Fitting a minibinder to a bacterial helix-turn-helix protein

An oily patch bordered by positive charges asks two things of a binder: it must bury hydrophobic surface, and it must accommodate the lysines and arginines around the edge. That was the problem posed by this site on a bacterial helix-turn-helix domain protein. All structures and binding outcomes described here were computed, and none was measured.

The target sequence: MTTHRKRTNTDVRAEKDALYADLERGALTLGQATRRMRKIIGVSQAEYATQILKIYPRVLMAIENDRGNPTLETLEKVAKPFGLKVAFVREKPETREGEQ

The starting binder: SEEEEREIKAAIQTAVHATEPSTTTESLEQALEVLKEAIRKLGERSAFLFFKDRIEDVLAARAQ

This is the structural model for those sequences.
Amino acid sequence: MTTHRKRTNTDVRAEKDALYADLERGALTLGQATRRMRKIIGVSQAEYATQILKIYPRVLMAIENDRGNPTLETLEKVAKPFGLKVAFVREKPETREGEQ
Amino acid sequence: SEEEEREIKAAIQTAVHATEPSTTTESLEQALEVLKEAIRKLGERSAFLFFKDRIEDVLAARAQ
């Protein structure tokens, strides 16, 4: 019997929570985070780009590989399904030139 | 099948539109029912489960 069942609702929630934790600690590049998001939803790059994000597939591929120069609008599209937004994060002002 | 793929895409599109910040609670509830029916008819696909979970989180947050 070929199983098409991939994951449970608990699996999806656990993977989503793990993604948010990794984002909070700054552990992921934008490309790594974007690919994780797509894998959690369980779709191909083409499906994610055309059906969910409404961007060209080649743009999504570039983002996932940490290449290209995506616009702010594109990054906001990537963030939206996960309830995220694009914003600045403050560097620690007491360190010299980003030290520590 | 082609018809099954069309139904999957339609359910996902409904869910994507429902994730817009301005979506009314009533529209979110309608999208949730679309996803429940899609799961029943087309199976527990990861995309359906993800959006169902996402919409449930939004509805729960609004109920507070």

In the starting model, the binder's third helix set F50 against the target's V12, I40, I41, P81 and F82, with F51 beside it on the target's I52. The binder's D53 and D57 paired with the target's R13 and K16, while its first helix ran past the target's Q51, I52 and K54. Each trial made replacements in the incumbent, the best binder so far, and was compared with it.

The first trial scored E to M at position 20, E to I at position 44 and F to I at position 50. The predicted verdict was a large loss. Loop residue M20 gave up the salt bridge to the target's K80, and I44, in another loop, only grazed the target. I50 still reached the hydrophobic patch, though a branched chain offers less flat surface than a ring. Either the lost charge or the lost ring could have mattered.

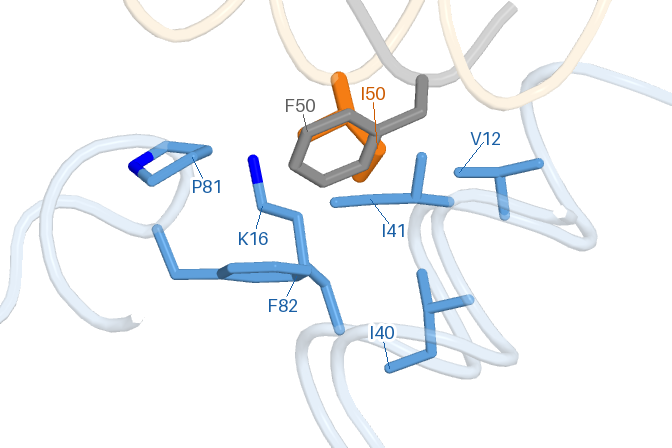
F to I at binder position 50 near the target's V12, I40, I41, P81 and F82, with the old side chain gray, the new one orange and target residues blue. These views use one predicted model apiece and draw its polar contacts as dashes; only those that persist from model to model count as bonds in the text.

Carrying E to N at position 44, the binder was about unchanged in predicted binding. The glutamate had only brushed the target's R5 and R7, and asparagine brushed R7. The negative charge apparently contributed little from there.

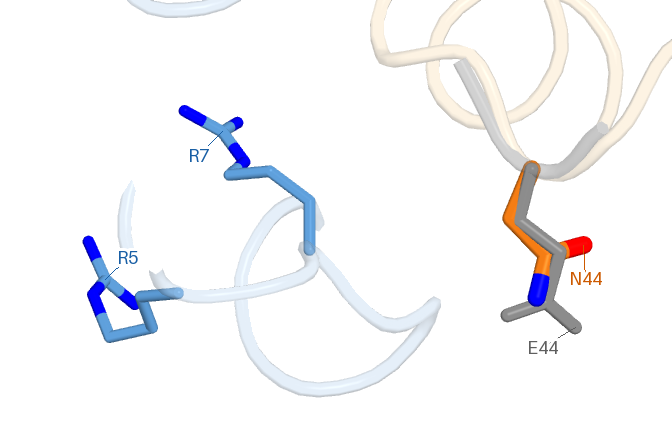
E to N at binder position 44, with the target's R5 and R7.

With R to K at position 54, in the third helix, predicted affinity stayed about where it was. Lysine kept the hydrogen bond to the backbone of the target's P81 and leaned on that proline instead of F82. Either long, basic side chain seemed adequate.

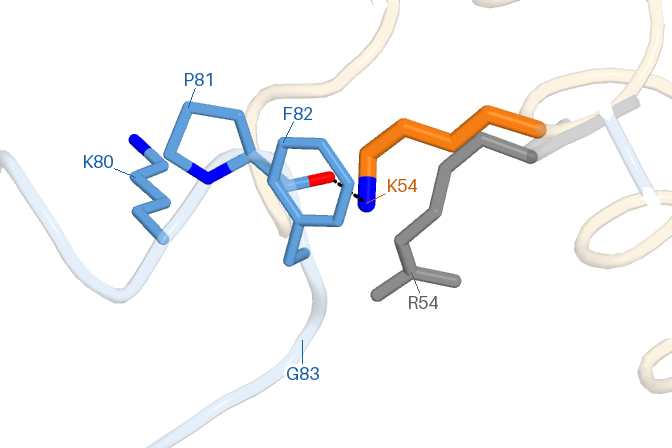
R to K at binder position 54, with the target's K80, P81, F82 and G83.

The next trial scored K to Q at position 9, E to R at position 20 and L to N at position 49. The computed verdict was a large loss. In the first helix, Q9 barely reached the target's Q51. R20 lost the salt bridge to the target's K80, putting a like charge in the acid's place. In the third helix, polar N49 abandoned the leucine's packing on the target's T8 and V12. The three effects could not be separated.

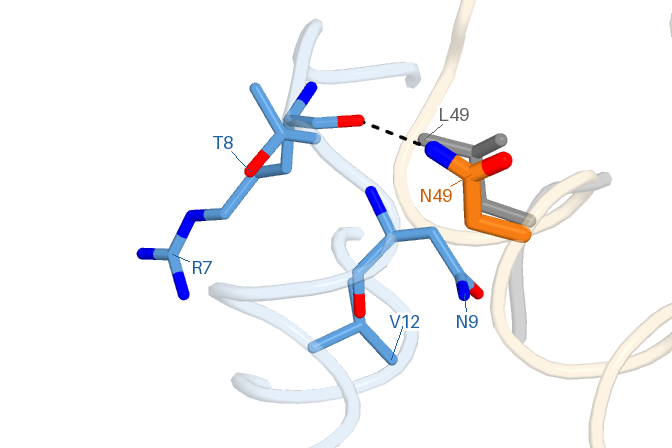
L to N at binder position 49, with the target's R7, T8, N9 and V12.

Carrying F to W at position 51, the binder was impaired in predicted binding. The larger ring rested on the target's P81 instead of I52, and the binder's E20 stopped packing against the target's K80. Being aromatic was evidently not enough, and the fit to I52 probably mattered.

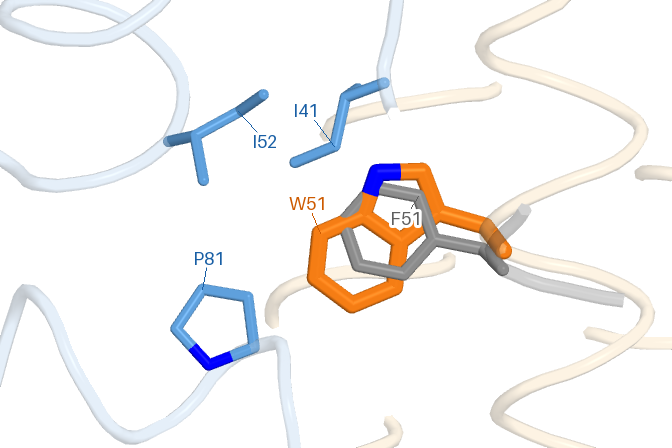
F to W at binder position 51, with the target's I41, I52 and P81.

With V to I at position 16, F to Y at position 50 and F to M at position 51, predicted affinity fell sharply. The first helix's I16 kept the target's I52 and added K80. Y50 hydrogen-bonded to the backbone of the target's P81 but left I40, while flexible M51 found no lasting contact. The new bond did not offset the combined cost.

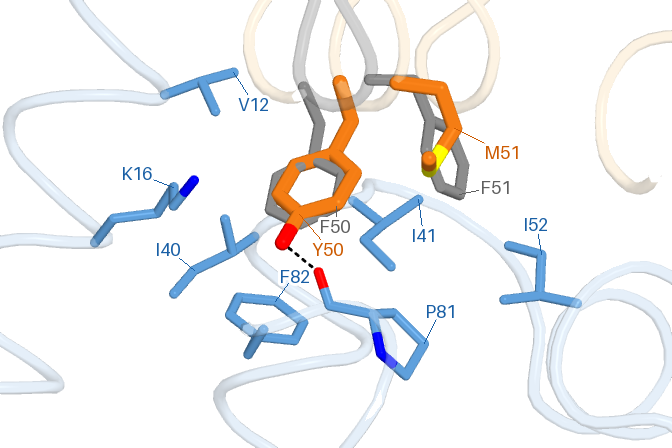
F to Y at binder position 50 and F to M at 51, with the target's V12, I40, I41, I52, P81 and F82.

Another trial scored I to M at position 12, A to D at position 47 and F to W at position 50. The modelled verdict was a large loss. M12, in the first helix, nearly let go of the target's I52. D47, in the third, kept the backbone hydrogen bond to the target's I41 but brought a charge near oily surface. W50 touched the same residues as phenylalanine, so contacts alone did not reveal whether its bulk hurt.

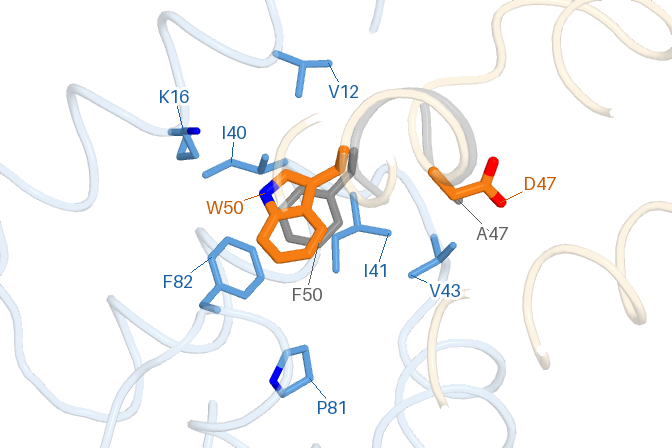
F to W at binder position 50 and A to D at 47, with the target's V12, I40, I41, V43, P81 and F82.

Carrying K to H at position 9, D to G at position 53 and D to E at position 57, the binder was essentially unchanged in predicted binding. H9 still lay against the target's Q51. G53 surrendered both salt bridges, and E57 paired with the target's K16 but not R13. One acid on this stretch may have been sufficient.

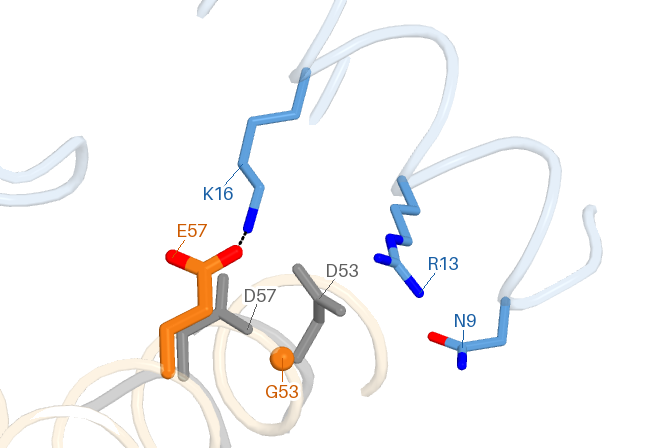
D to G at binder position 53 and D to E at 57, with the target's N9, R13 and K16.

With A to M at position 47, L to Y at position 49 and F to Y at position 50, predicted affinity dropped steeply. M47 retained its backbone bond, Y49 traded the target's V12 for N9, and Y50 again left the target's I40 while bonding to P81. Three larger side chains close together may have crowded the interface.

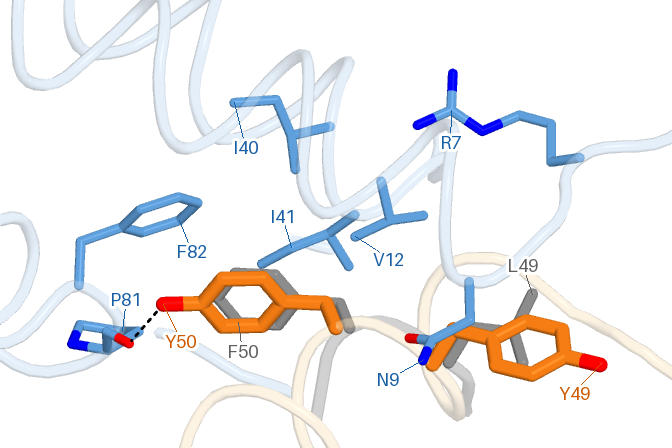
F to Y at binder position 50 and L to Y at 49, with the target's R7, N9, V12, I40, I41, P81 and F82.

The following trial scored F to R at position 51. The predicted verdict was a large loss. Where phenylalanine had covered the target's I52, arginine left the binder without a reliable placement. A charge probably suited that nonpolar surface poorly.

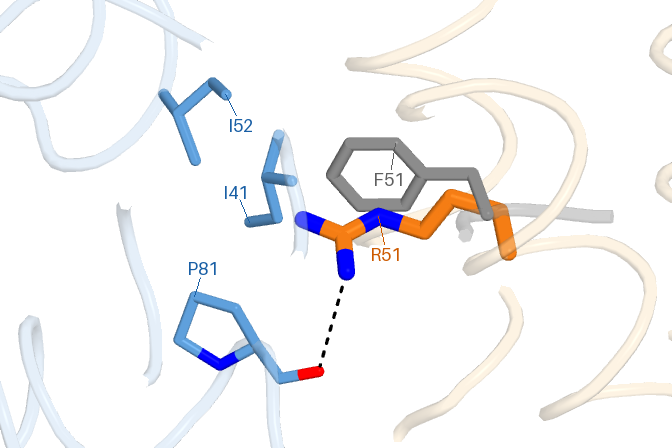
F to R at binder position 51, with the target's I41, I52 and P81.

Carrying F to D at position 51, the binder was severely impaired in predicted binding. Again no trustworthy complex emerged. Since both charges fared badly, even on this basic target, the likely problem was losing the hydrophobic cover over the target's I52.

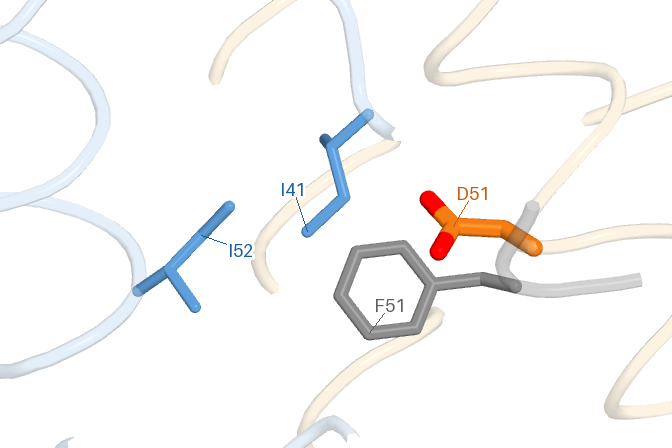
F to D at binder position 51, with the target's I41 and I52.

With Q to N at position 13, in the first helix, predicted affinity held roughly steady. The shorter amide lost its hydrogen bond to the target's K54 and only skimmed that residue, suggesting that the bond was dispensable.

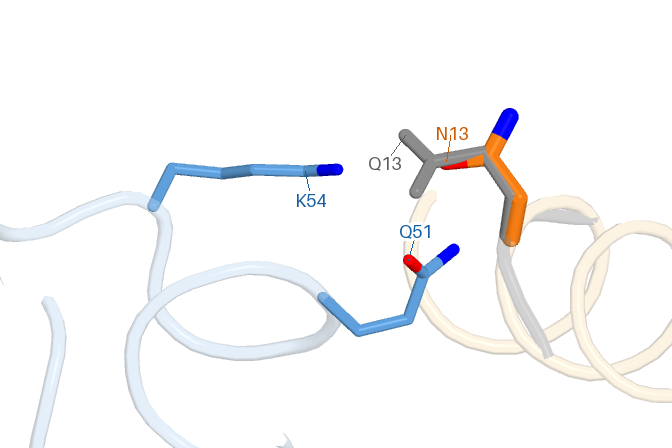
Q to N at binder position 13, with the target's Q51 and K54.

A further trial scored Q to R at position 13, S to A at position 46 and F to V at position 51. The computed verdict was a large loss. The binder could not be placed with confidence. Arginine might have repelled the target's K54, and alanine lacked the hydroxyl that had bonded to the target's R7. Valine offered much less surface for the target's I52, a plausible cause given the earlier single replacements there.

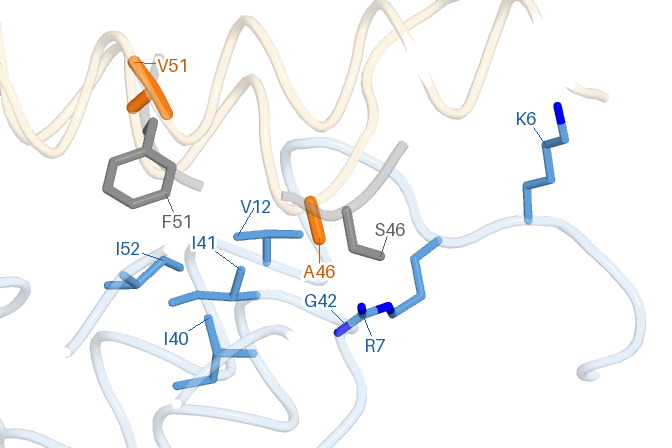
S to A at binder position 46 and F to V at 51, with the target's R7, I40, I41 and I52.

Carrying I to L at position 8, R to Y at position 45 and D to E at position 57, the binder was greatly improved in predicted binding. Neither I8, in the first helix, nor R45, in a loop, had made steady contact. Now L8 lay against the target's H4, and Y45 against its H4 and K6. The binder's L42, E44 and S46 gained hydrogen bonds through the backbone to the target's K6, R7 and R5, respectively. E57 bridged only to the target's K16, and a few older contacts lapsed, including the binder's I12 on the target's I52.

Exchanging a positive charge for an aromatic ring may have let the target's basic N-terminal tail settle against the binder, although no replacement was tested alone. All three were carried forward in the new incumbent.

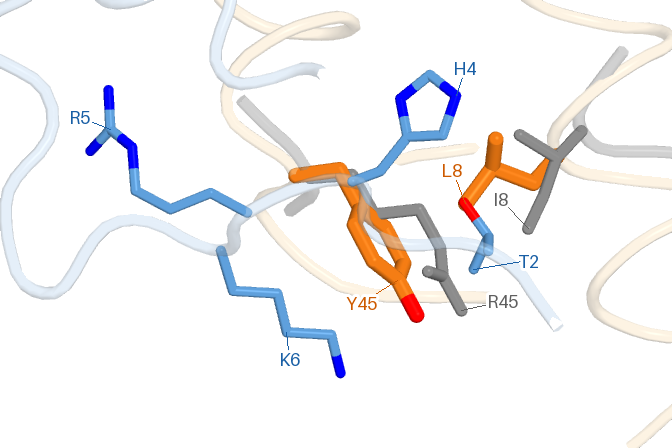
R to Y at binder position 45 and I to L at 8, with the target's T2, H4, R5 and K6.

With F to L at position 48, in the third helix, predicted affinity rose. Neither side chain made steady contact with the target, so the interface did not explain the gain, which might have come from packing within the binder. L48 joined the incumbent.

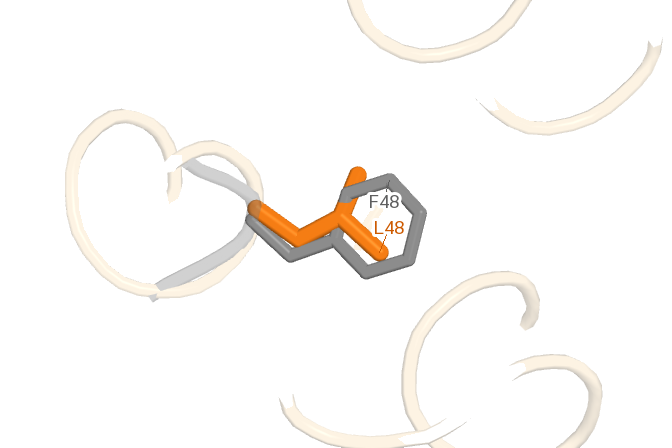
F to L at binder position 48, with no target residue close enough to draw.

The next trial scored E to R at position 5, E to A at position 44 and E to N at position 57. The modelled verdict was a large loss. In the first helix, arginine lost the glutamate's packing on the target's M1 and T2. A44 preserved the backbone bond to the target's R7, but N57 forfeited the salt bridge to its K16. Removing three acids and adding a base probably made the binder a poorer match for this positive surface.

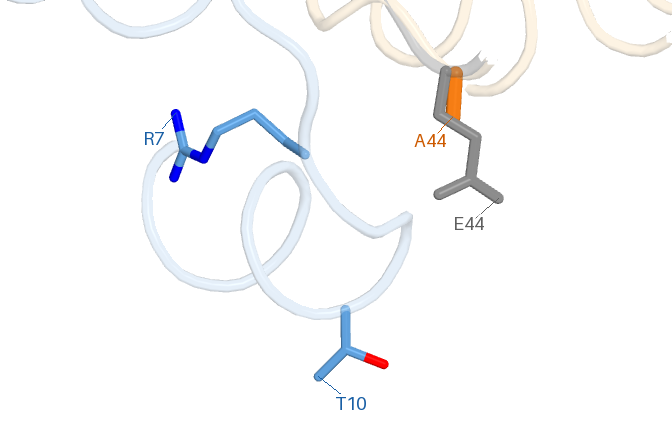
E to A at binder position 44, with the target's R7 and T10.

Carrying V to I at position 16, Y to S at position 45 and F to H at position 50, the binder was heavily impaired in predicted binding. I16 again touched the target's I52 and K80. Little S45 lost the target's H4 and K6, and the binder's E5 and L8 also lost the tail. H50 hydrogen-bonded to the target's K16 and the backbone of P81 but no longer covered V12 or I40. Both the tail and the oily patch were left less well covered.

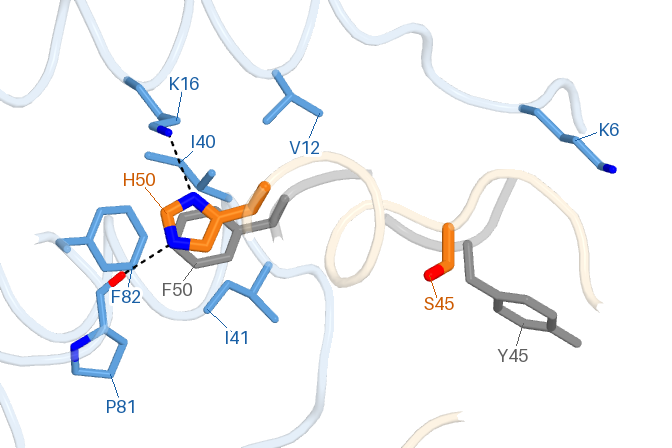
F to H at binder position 50 and Y to S at 45, with the target's K6, V12, K16, I40, I41, P81 and F82.

The best design overall therefore carried L8, Y45, L48 and E57. It was predicted to bind far better than the start, with a confidently modelled interface.

Its sequence: SEEEERELKAAIQTAVHATEPSTTTESLEQALEVLKEAIRKLGEYSALLFFKDRIEEVLAARAQ

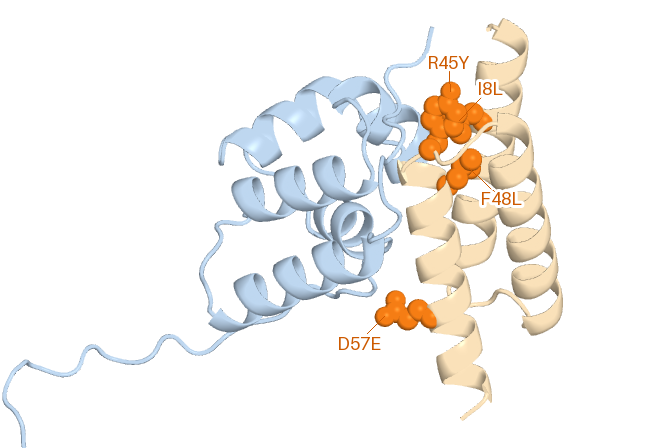
The final complex, with the target pale blue, the binder pale orange and side chains that differ from the start as orange spheres.

For this target, the predictions favored a pair of phenylalanines at the center: binder F51 on the target's I52, and F50 on its V12, I40, I41, P81 and F82. The evidence was firmest at position 51, where tryptophan or either charge was enough to do harm. Every alternative at position 50 also lost, but always alongside other replacements.

The predictions also favored holding the target's tail, with aromatic Y45 and hydrophobic L8 against its H4, backbone bonds along its R5 to R7, and the binder's S46 bonding to R7. Leucine was preferred to phenylalanine at position 48, away from the interface. Around the rim, the better designs kept an acid facing the target's K16 and E20 facing its K80, while binder positions 13, 44 and 54 tolerated modest polar swaps. The predictions argued against charging or resizing the central rings, shrinking position 45, and stripping several acids from beside this basic site.